The target is a cupin domain-containing protein from Alphaproteobacteria, and the sequence may be one domain of it: MSDMERRSAFALGLAAVAFATPRAAEAQADNQGREIGPGVRQVDLGERESVLPAYKRLRMRDVVIQPGAATPDRAKMNDMLCHMTEGELAVRQNDNHFTVRKGDVWACAKGNTTEGTKNNGGTVAVMRIIDLLPG
The binder is a nanobody, numbered sequentially along the chain as shown, and the starting design is: QVKLEESGGGLVQAGGSLRLSCAASGRTSSIFIMGWFRQTPGKERELVAAILVGSGYTHYADSVKGRFTISRDNAKSTVYLQMNSLKPEDTAVYYCAAELDDDDLTYWGPGTQVTVSS

The predicted pose of the binder on its target:
């Protein structure tokens, strides 16, 4: 499937602008999902069967990362598409380090040995993930 | 709070077979996916096979497709890797891994050595 290697993600660098997140979005972020790590919350957005032969099920979720919070390096056991909907993240994917910003898309391939992220910005970062599952 | 323990590693001649087992204990009802990784000295761990706990669907690295089979015994919270037609390049430490659906951690077993002699 489309395996966006770690060098394919680019974003326009928005400086961490301290404009307030919209109140509605901020309130929804605070009220939805559950904490999965310090300063990191997951919001489940649903699952759906797919016509893709290799990926018979798609699962969508938002990972909401507070300023200064990080997701640990994790080996991935399924393919994923990742999309930044808010903020920015520093990504470490094996030995490759890159920054993703609102609008960027990148991928995690199953068998990638590690990927972790860090929100070095001043605002909340939201990483939308589509898990690509064999069923 | 998941503990994984592998067994079944050892020395085998090329063309032979081994079966690895991984027993899970602790919060096993929260496990979303389990799998096997392998690592040779100086290289990063690579995924070999994975199984989705709920559906039982599996996937494999290209290098082992058709030779290795991952399976799970739901009653025992145990995952197996049947390795057939083994090649010297399959020599590695094999690690069991699990991910839960309610945290952002990967749980690892201590590993078991598989050595395939030519």
């Amino acid at each position: 499937m489309s395996d966006m290697e770690r060098r394919s993600a680019f974003a326009l660098g928005l400086a961490a602008v301290a404009f307030a997140t919209p109140r509605a979005a901020e309130a929804q972020a605070d009220n939805q999902g559950r904490e999965i790590g310090p300063g990191v919350r997951q919001v489940d957005l649903g699952e759906r069967e797919s016509v893709l032969p290799a990926y018979k099920r798609l699962r969508m979720r938002d990972v909401v990362i507070q300023p200064g919070a990080a997701t640990p390096d994790r080996a991935k056991m399924n393919d994923m598409l990742c999309h930044m909907t808010e903020g920015e993240l520093a990504v470490r994917q094996n030995d490759n380090h890159f920054t993703v910003r609102k609008g960027d898309v990148w991928a995690c391939a199953k068998g990638n040995t590690t990927e972790g992220t860090k929100n070095n910005g001043g605002t909340v970062a939201v990483m939308r993930i589509i898990d690509l599952l064999p069923g | 709070q998941v503990k994984l323990e592998e067994s079944g590693g050892g020395l085998v001649q090329a063309g032979g077979s081994l079966r690895l087992s991984c027993a899970a204990s602790g919060r096993t009802s929260s496990i979303f996916i389990m799998g096997w990784f392998r690592q040779t000295p100086g290289k990063e761990r690579e995924l070999v096979a994975a199984i989705l706990v709920g559906s039982g669907y599996t996937h494999y690295a290209d290098s082992v497709k058709g030779r290795f089979t991952i399976s799970r015994d739901n009653a025992k919270s145990t995952v197996y890797l049947q390795m057939n037609s083994l090649k010297p390049e399959d020599t590695a430490v094999y690690y069991c891994a699990a991910e839960l659906d309610d945290d952002d951690l990967t749980y690892w077993g201590p590993g078991t050595q598989v050595t395939v002699s030519s």
Everything here, structures and outcomes alike, is computed rather than measured: each effect comes from comparing how a structure prediction model rates the interface of one design against another.

The first candidate carries Y57->T, judged against the starting design as the reference. Y57 sits in CDR2, where its ring lies against P134 and G135 near the target's C-terminal end. Y57->T: a far worse binder, as modelled. The model no longer settles on a confident placement, so there are no new contacts to read. A likely reason is that threonine is much smaller than tyrosine and covers less of that proline-glycine surface. The reference keeps Y57.

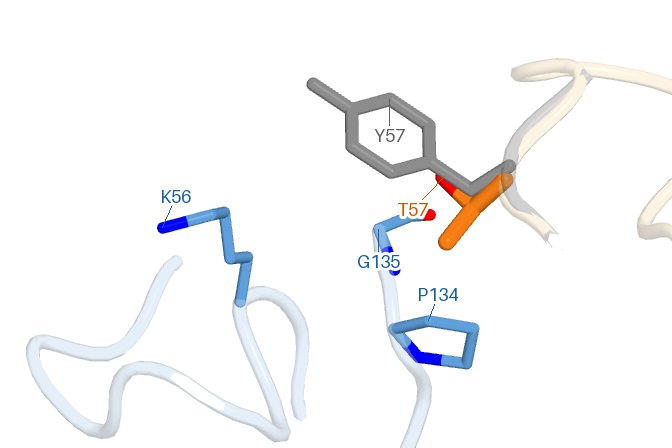
Close-up of Y57->T laid onto the earlier design's pose, with the old side chain in gray, the new one in orange, and target residues K56, P134 and G135 in blue. Throughout, dashed lines are the polar contacts of just the one model drawn; the text counts only contacts that most of the models share.

The next candidate has Y57->D, at the same CDR2 position and against the same P134 and G135 contacts. According to the prediction, Y57->D makes the binder much worse at holding the target. Again no trustworthy pose comes out. Aspartate is small and charged, and P134 offers it a nonpolar surface, which is probably a poor match. Y57 stays.

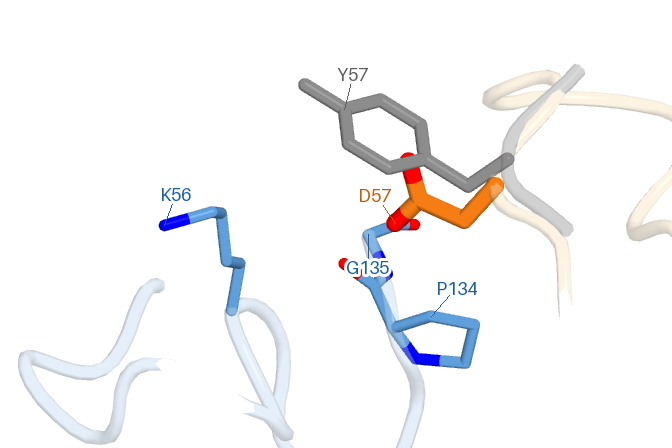
Close-up of Y57->D laid onto the earlier design's pose, with target residues K56, P134 and G135 drawn.

Now I33->L, in CDR1. I33 is a buried-type, greasy residue that rests on the target's M77. I33->L vs. the reference (predicted binding): large advantage to the reference. The model finds no placement it trusts. Leucine is just as greasy and the same size, so lost hydrophobicity can't be the explanation; the different branching of the side chain may matter, but the contacts don't show it. I33 stays.

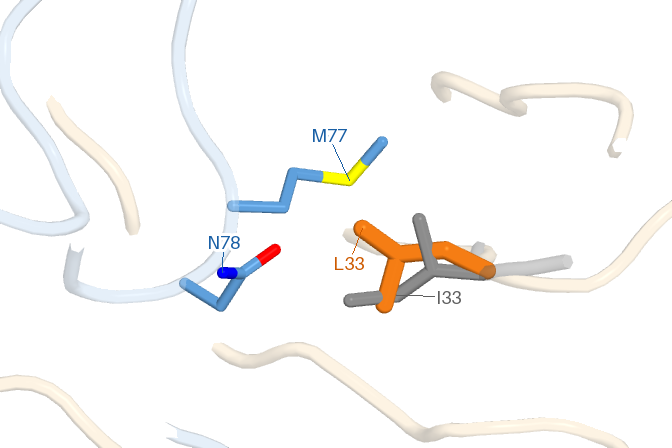
Close-up of I33->L laid onto the earlier design's pose, with target residues M77 and N78 drawn.

F32->L is the neighboring CDR1 substitution. In the reference, the ring of F32 packs against the target's L133. F32->L: a far worse binder, by the model's reckoning. The pose is lost here too. Leucine keeps the nonpolar character but is smaller and has no ring, so it probably fills the space beside L133 less well. F32 stays.

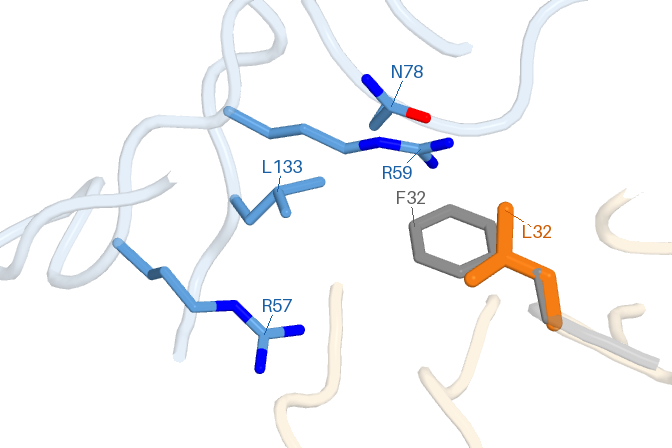
Close-up of F32->L laid onto the earlier design's pose, with target residues R57, R59, N78 and L133 drawn.

Next is D103->E, in CDR3. D103 is a peripheral contact, only grazing the target's I36 and R74. According to the prediction, D103->E makes the binder worse at holding the target, by a plain margin rather than a huge one. E103 still grazes I36 but no longer reaches R74, and over in CDR2 the side chain of H59 loses its hydrogen bond to the backbone of M77. The charge is unchanged, so the extra length of glutamate is the likelier culprit. D103 stays.

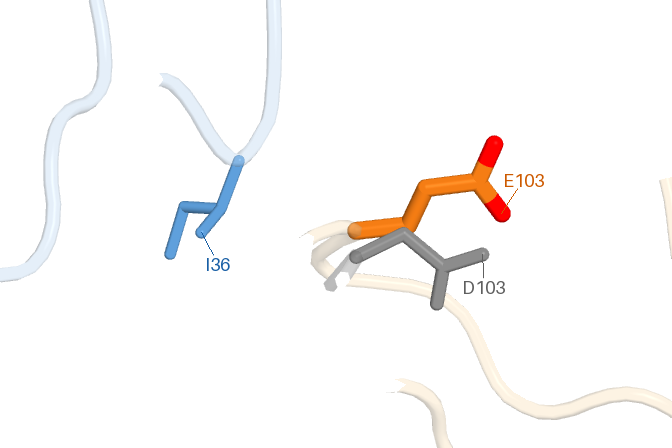
Close-up of D103->E, with target residue I36 drawn.

One residue back in the same loop, the candidate is D102->P. D102 makes only slight contact with the target's R34 and I36. D102->P vs. the reference (predicted binding): large advantage to the reference. No confident placement survives. Such light contacts don't account for so large a drop; proline's stiff backbone may keep CDR3 from taking the shape it needs. D102 stays.

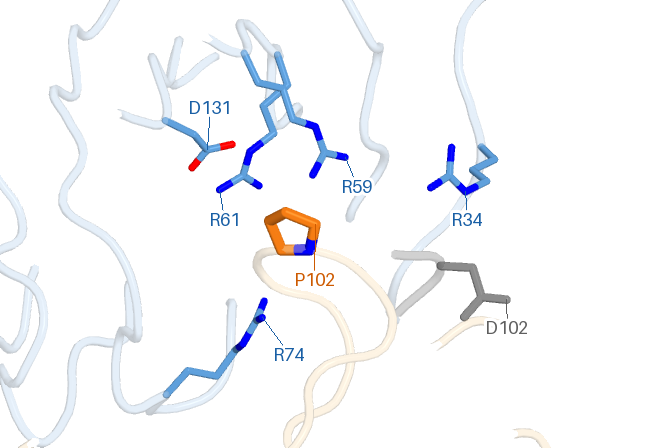
Close-up of D102->P laid onto the earlier design's pose, with target residues R34, R59, R61, R74 and D131 drawn.

T106->V comes near the end of CDR3. In the reference, T106 skims the target's R74 and A75 without gripping either. T106->V: a far worse binder, according to the model. The pose becomes unreliable. Valine is close to threonine in size and shape, and the old contacts are faint, so nothing in them explains the result. T106 stays.

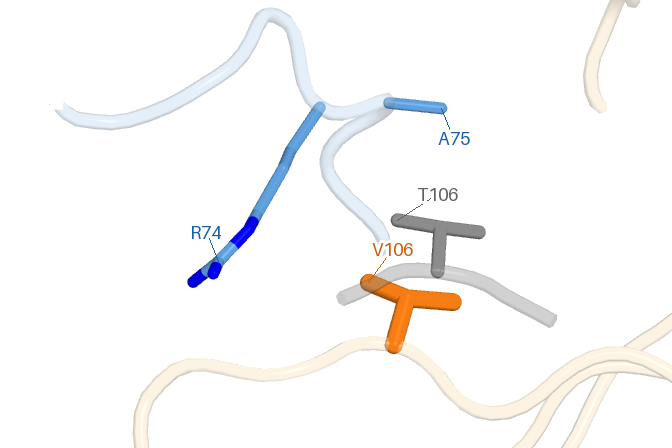
Close-up of T106->V, with target residues R74 and A75 drawn.

D101->S is another CDR3 substitution. D101 hydrogen-bonds to the target's R34 through its own backbone, with its acidic side chain in the neighborhood. According to the prediction, D101->S makes the binder much worse at holding the target. No dependable pose remains. Serine has a backbone as well, so the hydrogen bond isn't ruled out by the substitution itself; losing a negative charge close to an arginine is the more plausible cost. D101 stays.

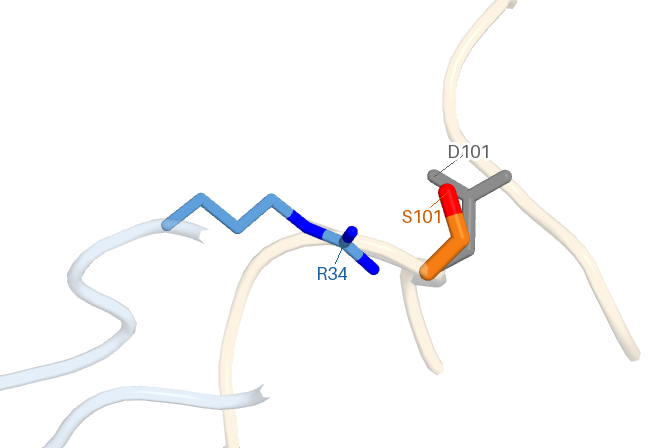
Close-up of D101->S, with target residue R34 drawn.

Back in CDR2, the candidate is H59->R. The side chain of H59 hydrogen-bonds to the backbone of M77 and also packs against the target's K110 and P134. H59->R vs. the reference (predicted binding): large advantage to the reference. The model can't place this one confidently. Arginine brings a firm positive charge right beside K110, and like charges repel, which is the probable problem. H59 stays.

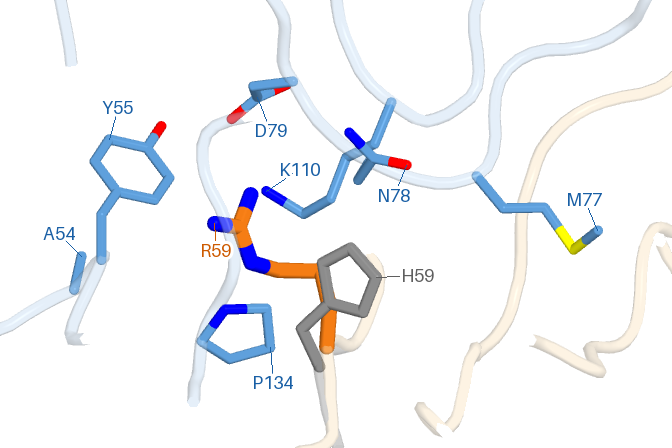
Close-up of H59->R laid onto the earlier design's pose, with target residues including M77, K110 and P134 drawn.

The same histidine is then replaced with an acid, H59->D, with the same M77, K110 and P134 contacts at stake. H59->D: a far better binder, as predicted. D59 gives up the M77 hydrogen bond and the packing, and forms a salt bridge with K110 instead. Elsewhere, F37 now packs on G111 and T113, and the side chain of T106 hydrogen-bonds to the backbone of A75, while D104 loses its backbone hydrogen bond to R74. Opposite charges meeting at K110 are the likely driver. H59->D is carried forward, and this design becomes the reference.

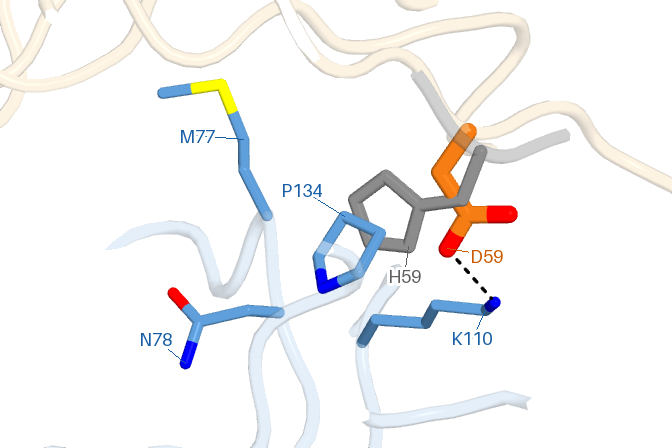
Close-up of H59->D, with target residues M77, N78, K110 and P134 drawn.

On that new reference comes T106->A. T106 now packs on A75 and hydrogen-bonds to its backbone. According to the prediction, T106->A makes the binder better at holding the target, a plain gain rather than a large one. The hydrogen bond goes, but A106 packs on both R74 and A75. Around it, E99 shifts its packing from M77 to R74 and A75, and A50 picks up M77. My inference is that the smaller side chain lets the loop sit more snugly here. T106->A is carried forward alongside H59->D, giving a new reference.

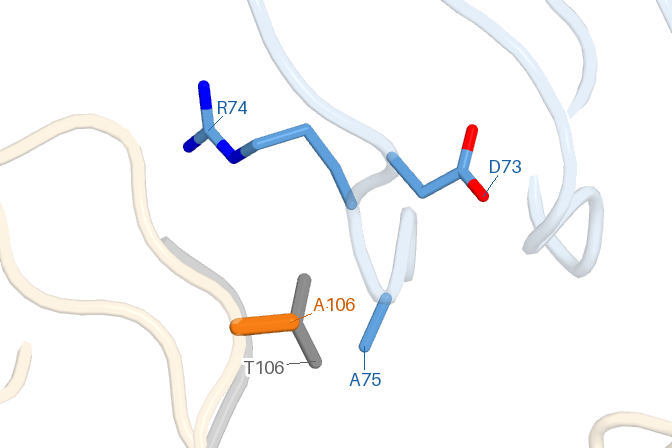
Close-up of T106->A, with target residues D73, R74 and A75 drawn.

The next candidate goes large at the same spot: A106->Y, replacing the alanine that packs on R74 and A75. A106->Y vs. the reference (predicted binding): large advantage to the reference. Y106 actually touches more, keeping R74 and A75 and adding M77. But F37 loses G111 and T113, and E99 lets go of its packing on R74 and falls back on M77. The tyrosine's bulk probably disturbs its neighbors more than its own contacts repay. A106 stays.

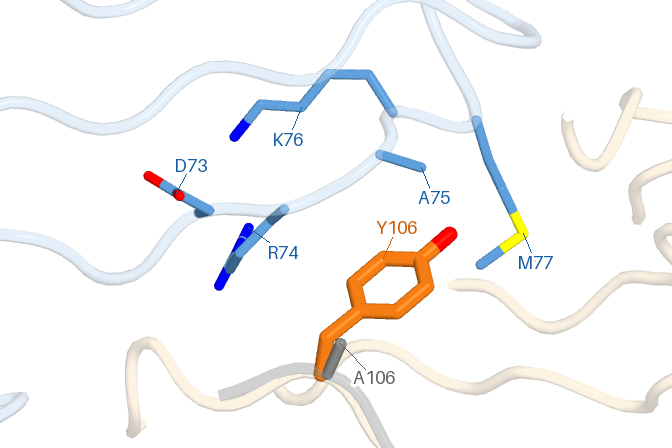
Close-up of A106->Y, with target residues D73, R74, A75, K76 and M77 drawn.

Position 57 comes up again with Y57->K, and the tyrosine still lies against P134 and G135 in the current reference. Y57->K: a far worse binder, in the model's estimate. K57 merely brushes those two residues. L52 gains G135, but F37 loses G111 and T113, and E99 stops packing on R74. A charged, flexible lysine is likely a weak substitute for a nonpolar contact on proline. Y57 stays.

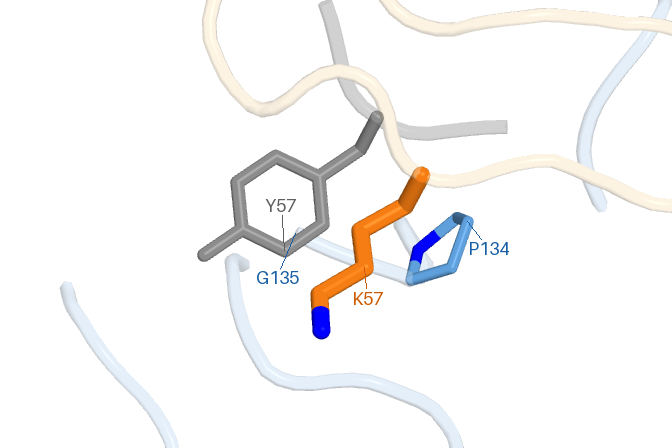
Close-up of Y57->K, with target residues P134 and G135 drawn.

Y57->V tests a small, greasy side chain in the same place, against the same P134 and G135 contacts. According to the prediction, Y57->V makes the binder no better or worse at holding the target. V57 packs on both residues, just as the tyrosine does. That suggests nonpolar character can stand in for the ring here, even with less bulk. A tie doesn't displace the reference, so Y57 stays.

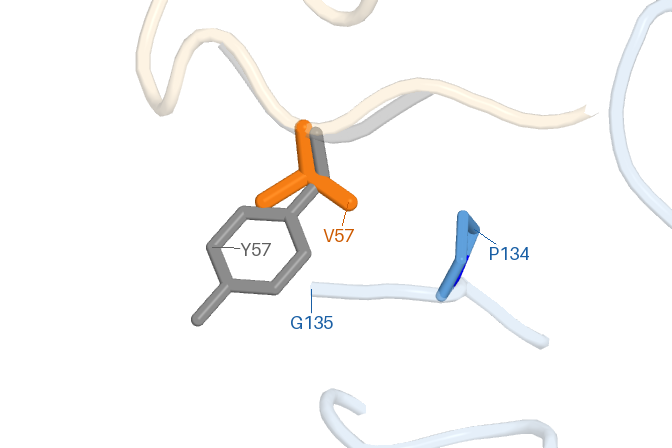
Close-up of Y57->V, with target residues P134 and G135 drawn.

D104->G returns to CDR3. D104 pairs backbone to backbone with I36, packs on I36 and P72, and makes a second hydrogen bond from its backbone to R74. D104->G vs. the reference (predicted binding): large advantage to the reference. G104 keeps only the bond to R74. With no side chain, glycine has nothing to pack on P72, and its looser backbone may hold the pairing with I36 less well. D104 stays.

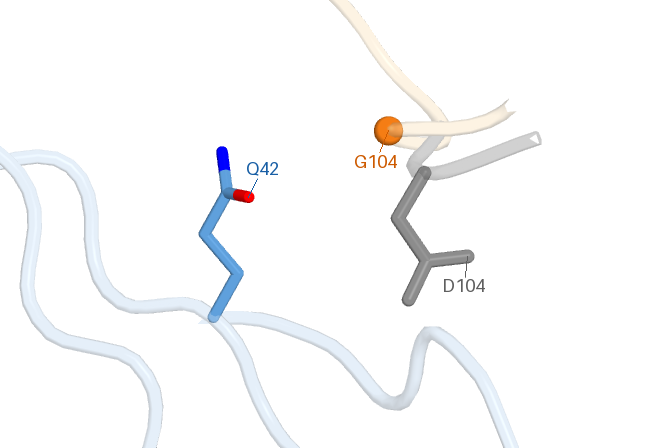
Close-up of D104->G, with the old binder laid onto the new pose and target residue Q42 drawn.

E99->S is also in CDR3. E99 forms a salt bridge with R74, packs on R74 and A75, and hydrogen-bonds through its side chain to the backbone of A75. E99->S: a far worse binder, the model predicts. S99 only grazes A75 and M77. D104 picks up a salt bridge with R74 and L105 packs on P72, yet D104 loses its pairing with I36 and its packing on P72, and A50 loses M77. Serine is short and uncharged, so it can't replace the glutamate's hold on R74, and the rearrangement apparently doesn't make up for it. E99 stays.

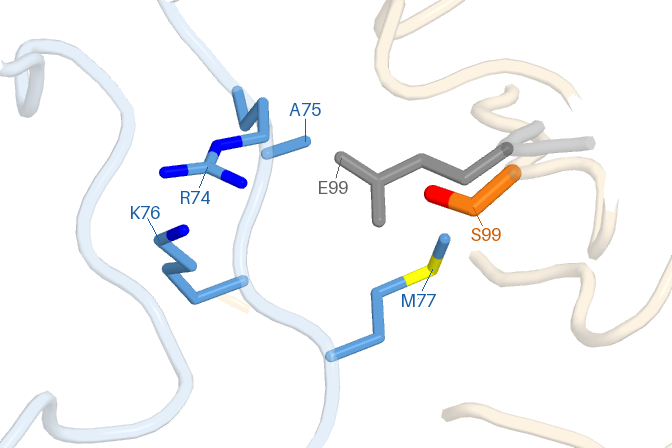
Close-up of E99->S, with target residues R74, A75, K76 and M77 drawn.

That leaves the reference with H59->D plus T106->A as the overall best, predicted to bind far better than the starting design: QVKLEESGGGLVQAGGSLRLSCAASGRTSSIFIMGWFRQTPGKERELVAAILVGSGYTDYADSVKGRFTISRDNAKSTVYLQMNSLKPEDTAVYYCAAELDDDDLAYWGPGTQVTVSS

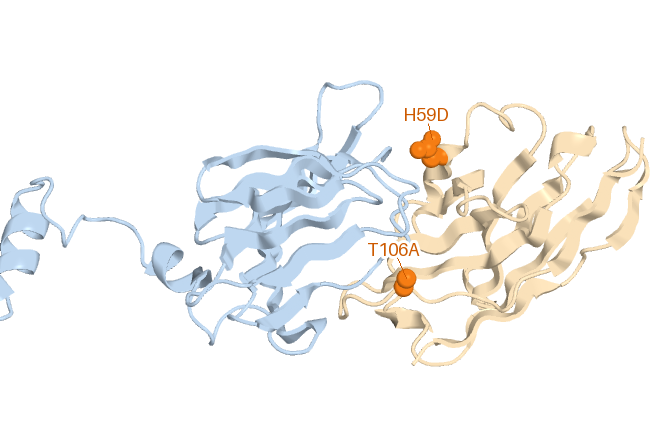
The whole final complex, with the target in pale blue, the binder in pale orange, and the side chains that differ from the start as orange spheres.

So what does this target want from a binder? The predictions favor a greasy patch flanked by well-placed acids.

The greasy part comes from F32, I33, F37, L47 and L52, which cover L133, M77, the 110-113 loop and P134. Of these, only F32 and I33 are tested, and neither tolerates leucine in the model, so shape seems to matter as well as hydrophobicity. Position 57 belongs to the same patch: it favors a nonpolar contact on P134 and G135, from tyrosine or equally well valine, and disfavors aspartate, lysine and threonine. Threonine and valine are tried on different references, so that contrast is suggestive rather than clean.

The acids answer the target's positive charges. Position 59 favors aspartate facing K110, and arginine is a poor choice there. Position 99 favors glutamate on R74; serine is too little. In the 101-104 stretch, the predictions favor leaving all four aspartates alone: serine at 101, proline at 102, glutamate at 103 and glycine at 104 all cost predicted binding, with 103 the mildest case. Part of what this stretch does runs through the backbone, so loop shape probably counts along with charge.

Position 106 favors something small. Alanine beats threonine, and tyrosine looks too bulky. Valine also fails, though on an earlier reference and for no reason the contacts reveal, so treat "small" as a guide rather than a rule.

In short, the predictions favor matching acids to K110 and R74, keeping the surface over M77, L133 and P134 nonpolar, and avoiding positive charge near K110, bulk at 106, and changes to the CDR3 aspartates.